# Single swaps in an antibody Fv against cyclopentanol dehydrogenase

The Fv covered a patch of bacterial cyclopentanol dehydrogenase where helix ends meet short loops. Glycines in those loops left backbone groups open to hydrogen bonding, with nonpolar and charged side chains nearby. Every structure and binding outcome here came from computation, and nothing was measured.

Target sequence: MGLEQDVAIAARWDEIVVEAEQRFGRLDILVNNAGVLILKPVEETTEEEWDLIFRINAKGVFLGTKAAAPALVRSGGGSIVNISSIYGIVGAPSAAAYEASKGAVRLLTKASAVDLAKYGIRVNSVHPGVIATPMTTGLLATPESTKAVLSTTILDRPGQPEEVSNVVLFLASDEASFVTGAEYVVDGGYTAQ

Starting Fv: VH: QVQLVQSGAEVKKPGASVKVSCKASGYTFTYYYIHWVRQAPGQGLEWMGYIRGKDHWIKYHQNFKDRVTMTRDTSISTAYMELSRLRSDDTAVYYCARPDYYTSGRAFMAYWGQGTTVTVSS VL: DIVMSQSPSSLSASVGDRVTITCKSSQSIYDYLFKKNGLAWYQQKPGKSPKLLIYWASTRASGVPDRFSGSGSGTDFTLTISSLQPEDFATYYCQQTLDGVTFGQGTKLEIK

Structure prediction before any mutation:
């Protein structure tokens, strides 16, 4: 499955940033949340599938960060939150390109935090585990498929979207003023063991 | 109109501390940085550091980082600079300044306080 | 620190003269985010706070007469006063803002 989003188009990012500044007079927060998933092992992944996943999942984060940075600086700094995955940290079967792309997001977050600190911008990543969304409905359709997908999840249930968005809200807020370059895992313990 | 009004002149002995205030008005204090710059008699301008109004985002120049503390009180829109273990060569006029982010996006000091003279003498 | 070196340290000129003051940085102060040089010029009269004249190397601040102009790029910058007026007697400072803030040592402009 692949969902193409406008994040890979630099001109579209420029339009979104201009619209946000015009409507609100400032830009304080960027959340890079776009992503696509293709479930194939490394030996079955085509170059075209690899390029698609990286263009959306990794390049989109880079373009969003680059486009928003001047506006964030004009607002006296701000917060960038990049949505990666537990699969940007650990491996799992049949998702090699996806995992590589989310690993790229993980390290791009740290590089961006270093490079943008002089502008008063914090940059952090969030690494969700198994979350109950419309995209995961099929994966969670039976008790058997749910158990397989949850794997080592300690809390033994999928997380809810708001359980991820609460962490995003914290990282976006001034309450996280000393948090930059950090990885915030929201996975019910999936990666703890 | 944007105004930065500083506390009055101070005379101190070596080894003491001084705390200079900078009260801001005419803008949303939490949106902007306040910079501190000093000028010894007959000398040039020397940047000391900044503090962001909304939080504890601070940068000190290396020459002062062991002796300077910058704070702010958002409830009264006031920034503070405290310099400890004063020496005679800390005698200077101390300024607070605010950049104009809309037109610059960097630390171009569009607004200055009137200055606070600190004299350190034995 | 990025060192900012001004020259001359002082100069004397007559009303109506064209004067130039130079400022050199120890490294490039080009800001790739804004695609401009992070350089400002300030005027300071005795007993007064500095006044911003020029920012982004060449943009005049609001209310600054058009006889003041800035130019340069990379490491080499110039402030020009095209026709010196009596009120231009002051000390002039350049300043970088790419990495922290550093001021030049100043140029004292005296009117003959």
């Amino acid at each position: 499955m692949g969902l193409e989003q406008d994040v890979a188009i630099a001109a579209r990012w420029d339009e979104i940033v201009v619209e946000a500044e015009q409507r609100f007079g400032r830009l304080d927060i960027l959340v890079n949340n776009a992503g696509v998933l293709i479930l194939k092992p490394v030996e079955e992944t085509t170059e075209e599938e690899w390029d698609l996943i990286f263009r959306i999942n990794a390049k989109g984060v880079f373009l969003g960060t680059k486009a928003a940075a001047p506006a964030l600086v004009r607002s006296g700094g701000g917060s960038i939150v990049n949505i990666s995955s537990i699969y940007g940290i650990v491996g799992a079967p049949s998702a090699a390109a996806y995992e590589a792309s989310k690993g790229a997001v993980r390290l791009l977050t740290k590089a961006s935090a270093v490079d943008l600190a002089k502008y008063g911008i914090r940059v952090n990543s969030v690494h969700p585990g198994v979350i109950a969304t419309p995209m995961t409905t099929g994966l969670l359709a039976t008790p058997e498929s749910t158990k397989a997908v949850l794997s080592t999840t300690i809390l033994d249930r999928p997380g809810q979207p708001e359980e991820v968005s609460n962490v995003v809200l914290f990282l976006a807020s001034d309450e996280a003023s000393f948090v930059t370059g950090a990885e915030y895992v929201v996975d019910g313990g999936y990666t703890a063991q | 109109q944007v105004q930065l009004v500083q506390s009055g002149a101070e005379v101190k002995k070596p080894g003491a501390s001084v705390k200079v205030s900078c009260k801001a008005s005419g803008y949303t204090f939490t949106y902007y940085y306040i910079h501190w710059v000093r000028q010894a008699p007959g000398q040039g301008l020397e940047w000391m550091g900044y503090i962001r109004g909304k939080d504890h985002w601070i940068k000190y120049h290396q020459n002062f980082k062991d002796r300077v503390t910058m704070t702010r009180d958002t409830s009264i829109s006031t920034a503070y600079m405290e310099l400890s273990r004063l020496r005679s060569d800390d005698t200077a006029v101390y300024y607070c300044a605010r950049p104009d982010y809309y037109t610059s996006g960097r630390a171009f000091m569009a607004y200055w306080g009137q200055g606070t003279t600190v004299t350190v003498s034995s | 620190d990025i060192v900012m070196s001004q020259s001359p340290s002082s100069l004397s000129a007559s009303v109506g003269d064209r004067v130039t003051i130079t400022c050199k940085s120890s490294q490039s102060i080009y800001d790739y985010l804004f695609k401009k040089n992070g350089l400002a010029w300030y005027q300071q009269k005795p007993g007064k706070s500095p006044k911003l004249l020029i920012y982004w190397a060449s943009t005049r601040a609001s209310g600054v007469p058009d006889r003041f102009s800035g130019s340069g790029s990379g490491t080499d910058f110039t402030l020009t006063i095209s026709s010196l007026q009596p009120e231009d007697f002051a000390t002039y400072y350049c300043q970088q803002t790419l990495d922290g803030v550093t001021f030049g040592q100043g140029t004292k402009l005296e009117i003959k």

HC and LC mark the binder's heavy and light chains. Numbering runs sequentially along each chain and follows no antibody convention.

In the starting model, HC Arg52 of CDR-H2 hydrogen-bonded to the backbone of target Gly76 and Gly120. HC Trp57 lay against target Ala117, Gly120 and Arg122, while HC Lys54 formed a salt bridge with target Asp174, which also had HC Asp55 nearby. In CDR-H1, HC Tyr31 rested on target Arg26 and HC Tyr33 engaged target Gly76. LC Leu33 and LC Phe34 of CDR-L1 covered target Pro70 and Val73. Each variant was built on, and compared with, the incumbent, meaning the best design up to that point.

## 1. HC R52K

HC R52K was predicted to weaken binding severely. The CDR-H2 arginine had hydrogen-bonded to the backbone of target Gly76 and Gly120, and with lysine the Fv could not be placed reliably. Since the swap preserved charge, the longer reach and forked hydrogen-bond donors of arginine probably mattered. The starting design remained the incumbent.

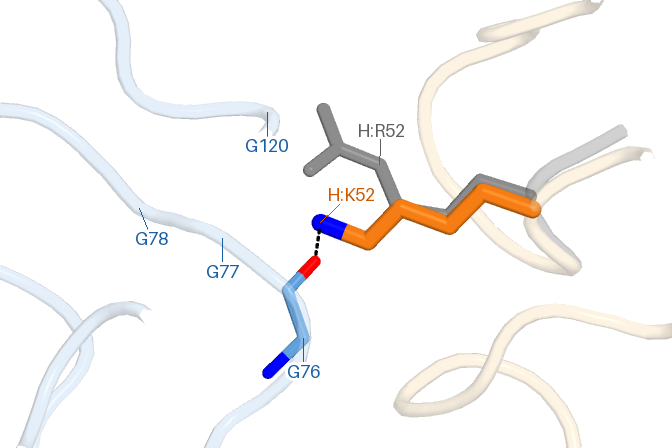
HC R52K beside target Gly76, Gly77, Gly78 and Gly120, with the old side chain in gray, the new one in orange and target residues in blue. Dashes in these pictures mark polar contacts in a single prediction; only those that persist from model to model count as bonds in the text.

## 2. HC Y101R

The calculation favored HC Y101R, which became the incumbent. This CDR-H3 tyrosine had only grazed target Val73, Arg74 and Gly76, whereas arginine hydrogen-bonded to the backbone of target Gly25. A long, flexible donor apparently suited the exposed loop better than a loosely seated ring.

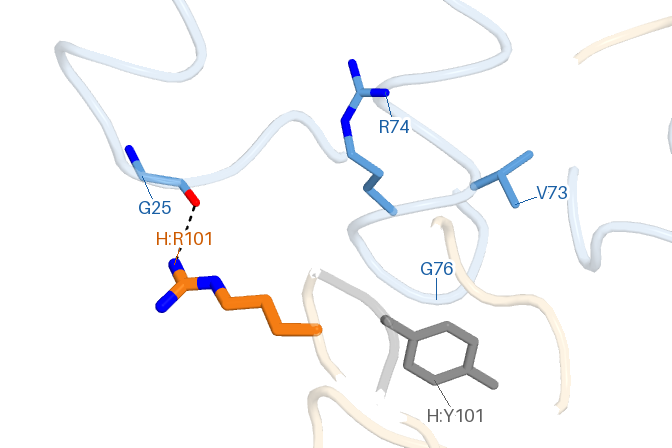
HC Y101R with target Gly25, Val73, Arg74 and Gly76.

## 3. HC R52L

HC R52L was strongly disfavored by the calculation and was dropped. No dependable binding arrangement emerged. A leucine side chain cannot donate hydrogen bonds, so it presumably left the backbone of target Gly76 and Gly120 without the partner that arginine had supplied.

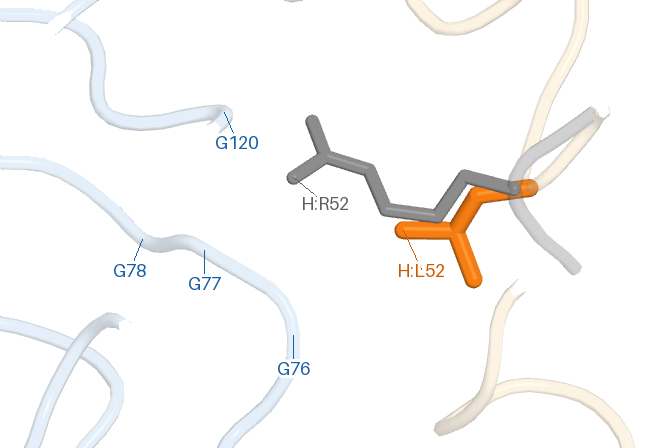
HC R52L laid onto the earlier design's pose, near target Gly76, Gly77, Gly78 and Gly120.

## 4. HC Y31K

HC Y31K was predicted to diminish binding, so tyrosine stayed. Both side chains lay against target Arg26, but lysine brought a positive charge beside it. An aromatic ring is a good neighbor for arginine, and repulsion was a plausible cost of replacing it. Elsewhere, target Tyr119 gained a hydrogen bond with HC Arg106 and lost its bond with LC Asp31.

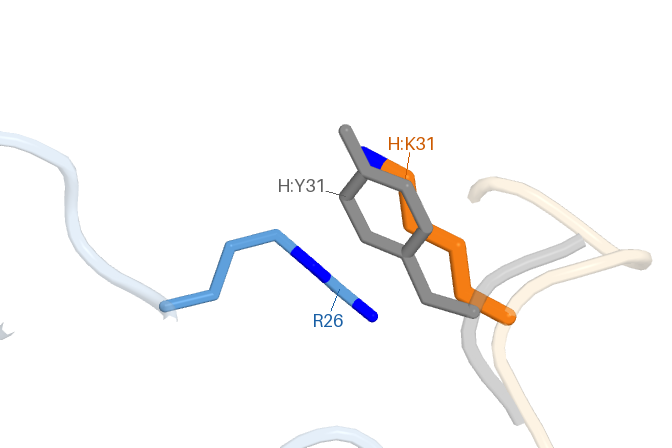
HC Y31K next to target Arg26.

## 5. HC Y33V

The swap HC Y33V was predicted to be highly deleterious and was not kept. Tyrosine had rested on target Gly76 and hydrogen-bonded to its backbone, while the short, branched valine made no lasting contact. HC Trp57 also came away from target Arg122, and LC Asp31 lost its hydrogen bond to target Tyr119. The cost may therefore have involved a wider shift in how the Fv sat.

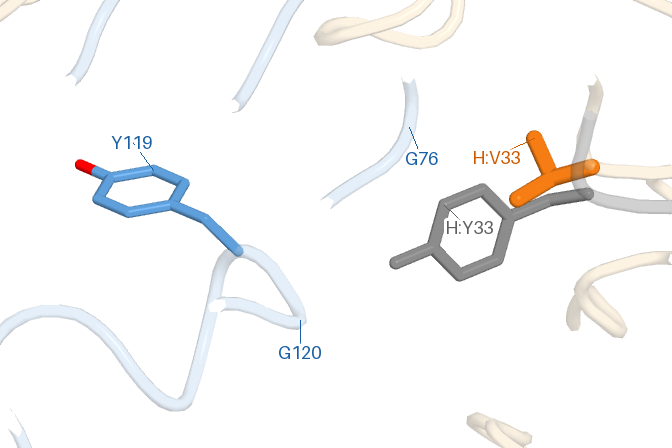
HC Y33V with target Gly76, Tyr119 and Gly120.

## 6. HC G105R

With HC G105R, binding was predicted to weaken sharply, and the incumbent stood. The CDR-H3 glycine had brushed target Val73 and Arg74, and the arginine variant gave no trustworthy model of the complex. There may have been too little room for a large charged side chain, or the loop may have needed glycine's backbone freedom.

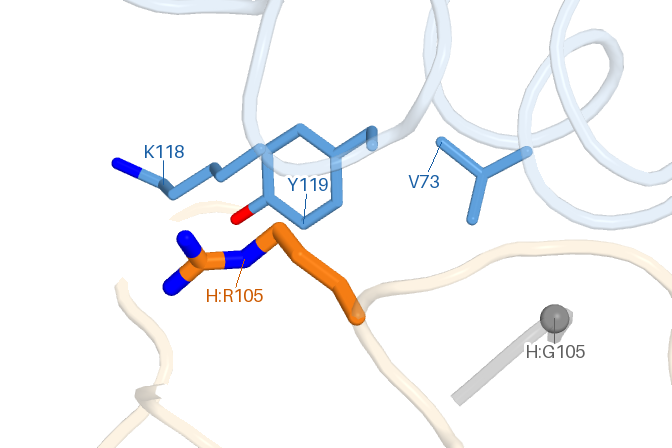
HC G105R superimposed on the earlier design's pose, with target Val73, Lys118 and Tyr119.

## 7. HC R52S

The calculation heavily disfavored HC R52S, and arginine was retained. The variant's position on the target was left uncertain. Serine can donate a hydrogen bond, but it was probably far too short to span the backbone of target Gly76 and Gly120 as arginine had.

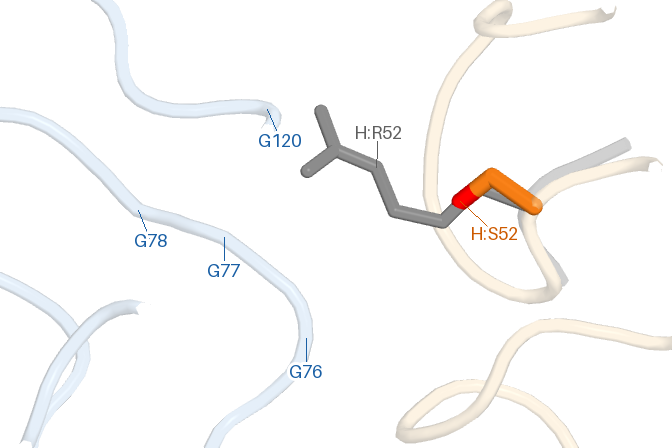
HC R52S near target Gly76, Gly77, Gly78 and Gly120.

## 8. HC R101F

HC R101F was predicted to be deleterious and was set aside. Phenylalanine leaned on target Arg74 but gave up the hydrogen bond to the backbone of target Gly25. Target Tyr119 also lost its packing with HC Arg106 and its hydrogen bond with LC Asp31. Both tyrosine and phenylalanine had now ranked below arginine, suggesting that reaching the loop backbone was worth more here than aromatic contact.

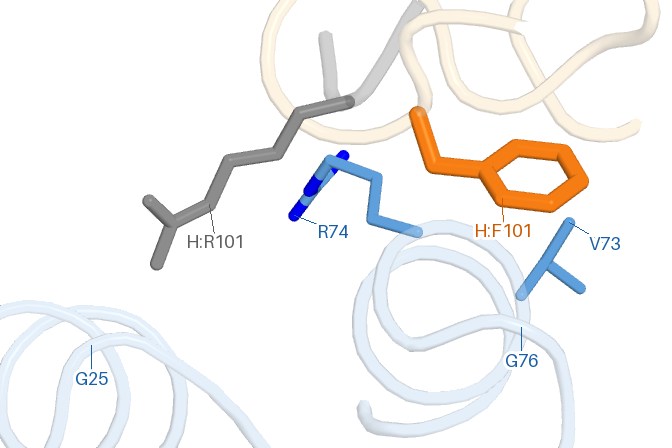
HC R101F among target Gly25, Val73, Arg74 and Gly76.

## 9. HC D55S

HC D55S was predicted to diminish binding greatly, leaving the incumbent in place. The aspartate had touched target Ser177 while sitting near the like-charged target Asp174. Removing that repulsion might have seemed helpful, yet the serine variant could not be positioned with confidence. The contacts did not explain so large an effect, though the aspartate may have helped organize CDR-H2.

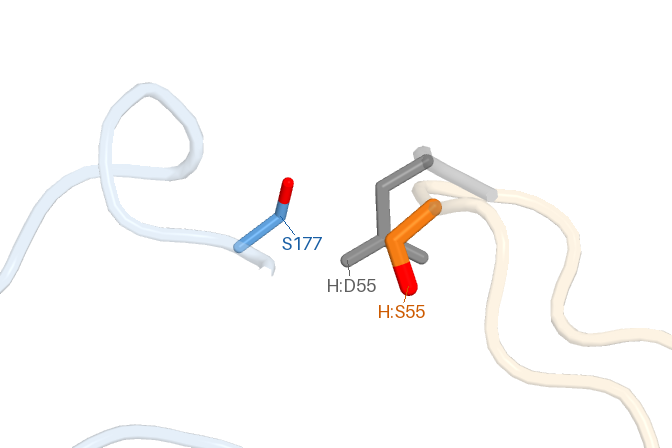
HC D55S beside target Ser177.

## 10. LC L98E

LC L98E was predicted to boost binding and joined HC Y101R in the incumbent. The CDR-L3 leucine had made no consistent target contact, whereas glutamate formed a salt bridge with target Lys118. LC Asp31 also gained packing against target Tyr119. The benefit could have come from the charge pair, or simply from having a polar residue near a charged surface.

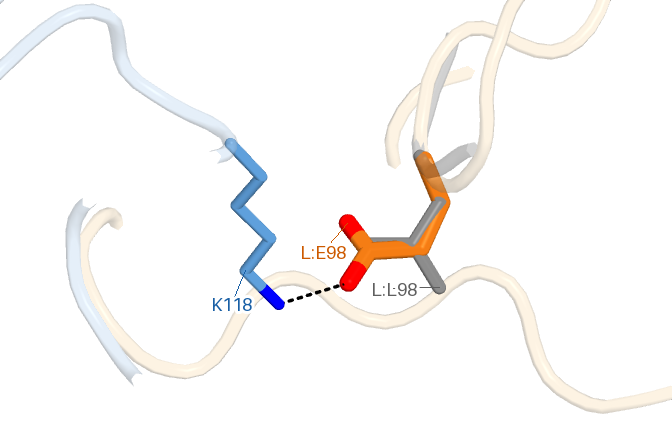
LC L98E with target Lys118.

## 11. HC R52S

Repeated on the updated incumbent, HC R52S was again predicted to be severely deleterious and was discarded. Without the arginine that bonded to the backbone of target Gly76 and Gly120, no reliable complex was obtained. The light-chain swap evidently did not compensate.

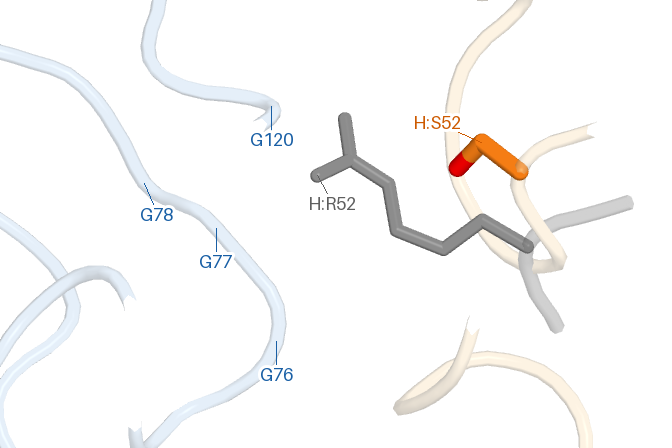
HC R52S alongside target Gly76, Gly77, Gly78 and Gly120.

## 12. HC R52N

HC R52N was predicted to weaken binding by a wide margin, so the incumbent held. This variant also lacked a well-defined placement. Asparagine carries an amide donor, but on a much shorter side chain. Together with lysine, leucine and serine, it suggested that bridging target Gly76 and Gly120 took both arginine's length and its guanidinium group.

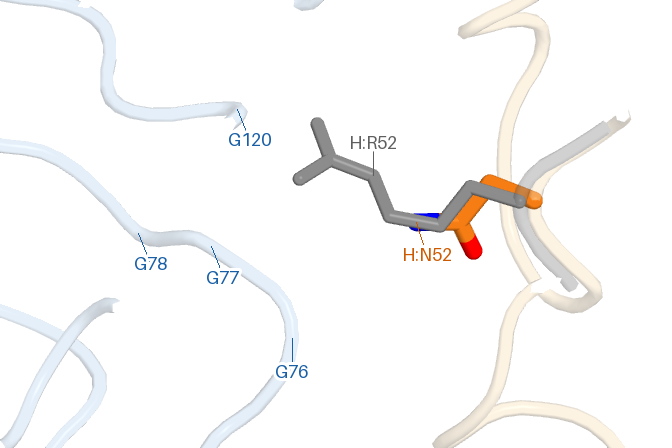
HC R52N with target Gly76, Gly77, Gly78 and Gly120.

## 13. HC Y33P

HC Y33P was predicted to be roughly neutral and was not carried forward. Like valine, proline lost the packing and backbone hydrogen bond at target Gly76, so those contacts appeared dispensable. This time the contacts of HC Trp57 and LC Asp31 survived, and HC Arg106 gained packing against target Val73. Proline may have supported a loop shape that valine did not.

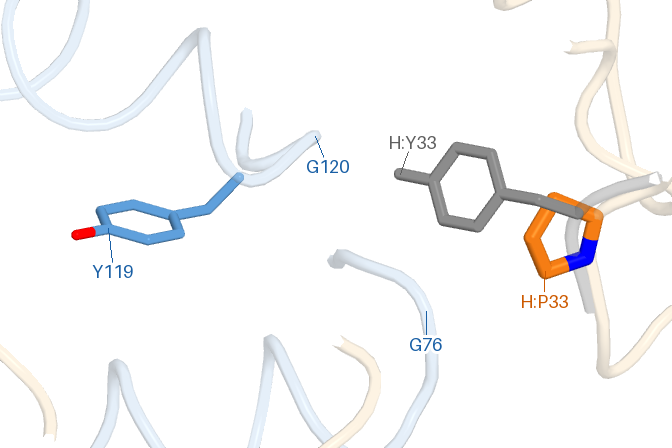
HC Y33P near target Gly76, Tyr119 and Gly120.

## 14. LC L33F

The calculation disfavored LC L33F, and leucine stayed. The CDR-L1 leucine had nestled against target Ala69, Pro70 and Tyr119. Phenylalanine kept those contacts and also reached target Leu116, but LC Asp31 no longer packed against target Tyr119. The larger ring may have disturbed the neighboring fit more than its added contact could repay.

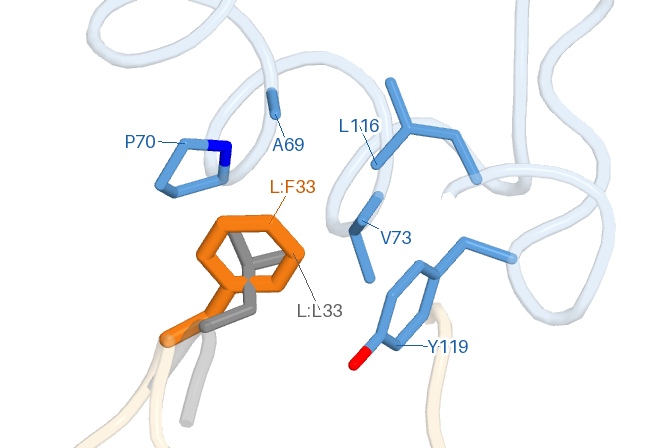
LC L33F among target Ala69, Pro70, Val73, Leu116 and Tyr119.

## 15. HC M109F

HC M109F was predicted to strengthen binding and was added to the incumbent. Neither methionine nor phenylalanine at this CDR-H3 position stayed in contact with the target, but HC Arg106 gained packing against target Val73. The effect was presumably indirect, perhaps through firmer support of the loop. The same contact had appeared with the neutral HC Y33P, so it was an uncertain explanation on its own.

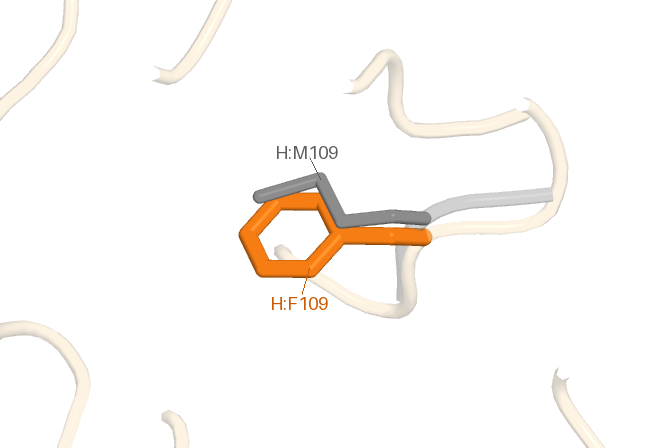
HC M109F, with no target residue close enough to be drawn.

## 16. LC E98Q

LC E98Q was predicted to be about neutral, and the incumbent kept glutamate. Glutamine lost the salt bridge to target Lys118 and made no persistent contact in its place. This argued against the charge pair as the main source of the gain from LC L98E. Replacing leucine with a polar side chain fitted both results better.

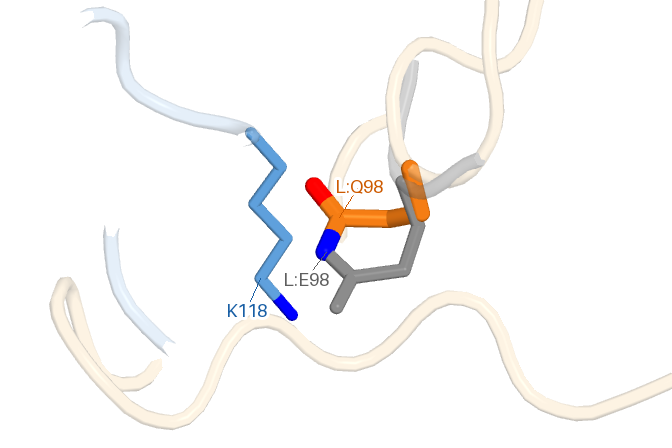
LC E98Q beside target Lys118.

## The final incumbent

The best design overall carried HC Y101R/M109F and LC L98E. The calculation strongly favored it over the start, and its interface was modelled with confidence.

Final Fv: VH: QVQLVQSGAEVKKPGASVKVSCKASGYTFTYYYIHWVRQAPGQGLEWMGYIRGKDHWIKYHQNFKDRVTMTRDTSISTAYMELSRLRSDDTAVYYCARPDRYTSGRAFFAYWGQGTTVTVSS VL: DIVMSQSPSSLSASVGDRVTITCKSSQSIYDYLFKKNGLAWYQQKPGKSPKLLIYWASTRASGVPDRFSGSGSGTDFTLTISSLQPEDFATYYCQQTEDGVTFGQGTKLEIK

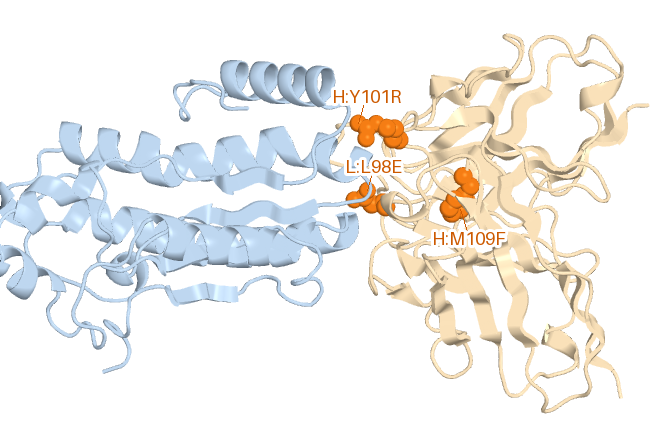
The whole final complex, with the target in pale blue, the binder in pale orange and the side chains that differ from the start as orange spheres.

In this model, HC Arg101 kept its bond to the backbone of target Gly25, formed a salt bridge with target Glu21 and hydrogen-bonded to target Ser75. It also lay against target Arg26 and Arg74 despite their like charge.

## What this target wants from a binder

Above all, the predictions favored long hydrogen-bond donors directed at the target's loop backbone. HC Arg52, bridging target Gly76 and Gly120, tolerated none of the replacements tried, even lysine. At HC position 101, arginine reaching target Gly25 outranked both aromatic residues.

Around these anchors, the calculation preferred tyrosine at HC position 31 against target Arg26, aspartate at HC position 55, glycine at HC position 105 and leucine at LC position 33 on the helical patch around target Pro70. It also favored phenylalanine at HC position 109, away from direct contact, and a polar residue, charged or not, at LC position 98. HC position 33 accepted tyrosine or proline. HC Lys54, HC Trp57, HC Arg106, LC Asp31 and LC Phe34 contributed modelled contacts but were never varied.

Besides replacing either anchoring arginine, the predictions argued against lysine beside target Arg26, valine at HC position 33, serine at HC position 55, arginine at HC position 105 and a bulky ring at LC position 33.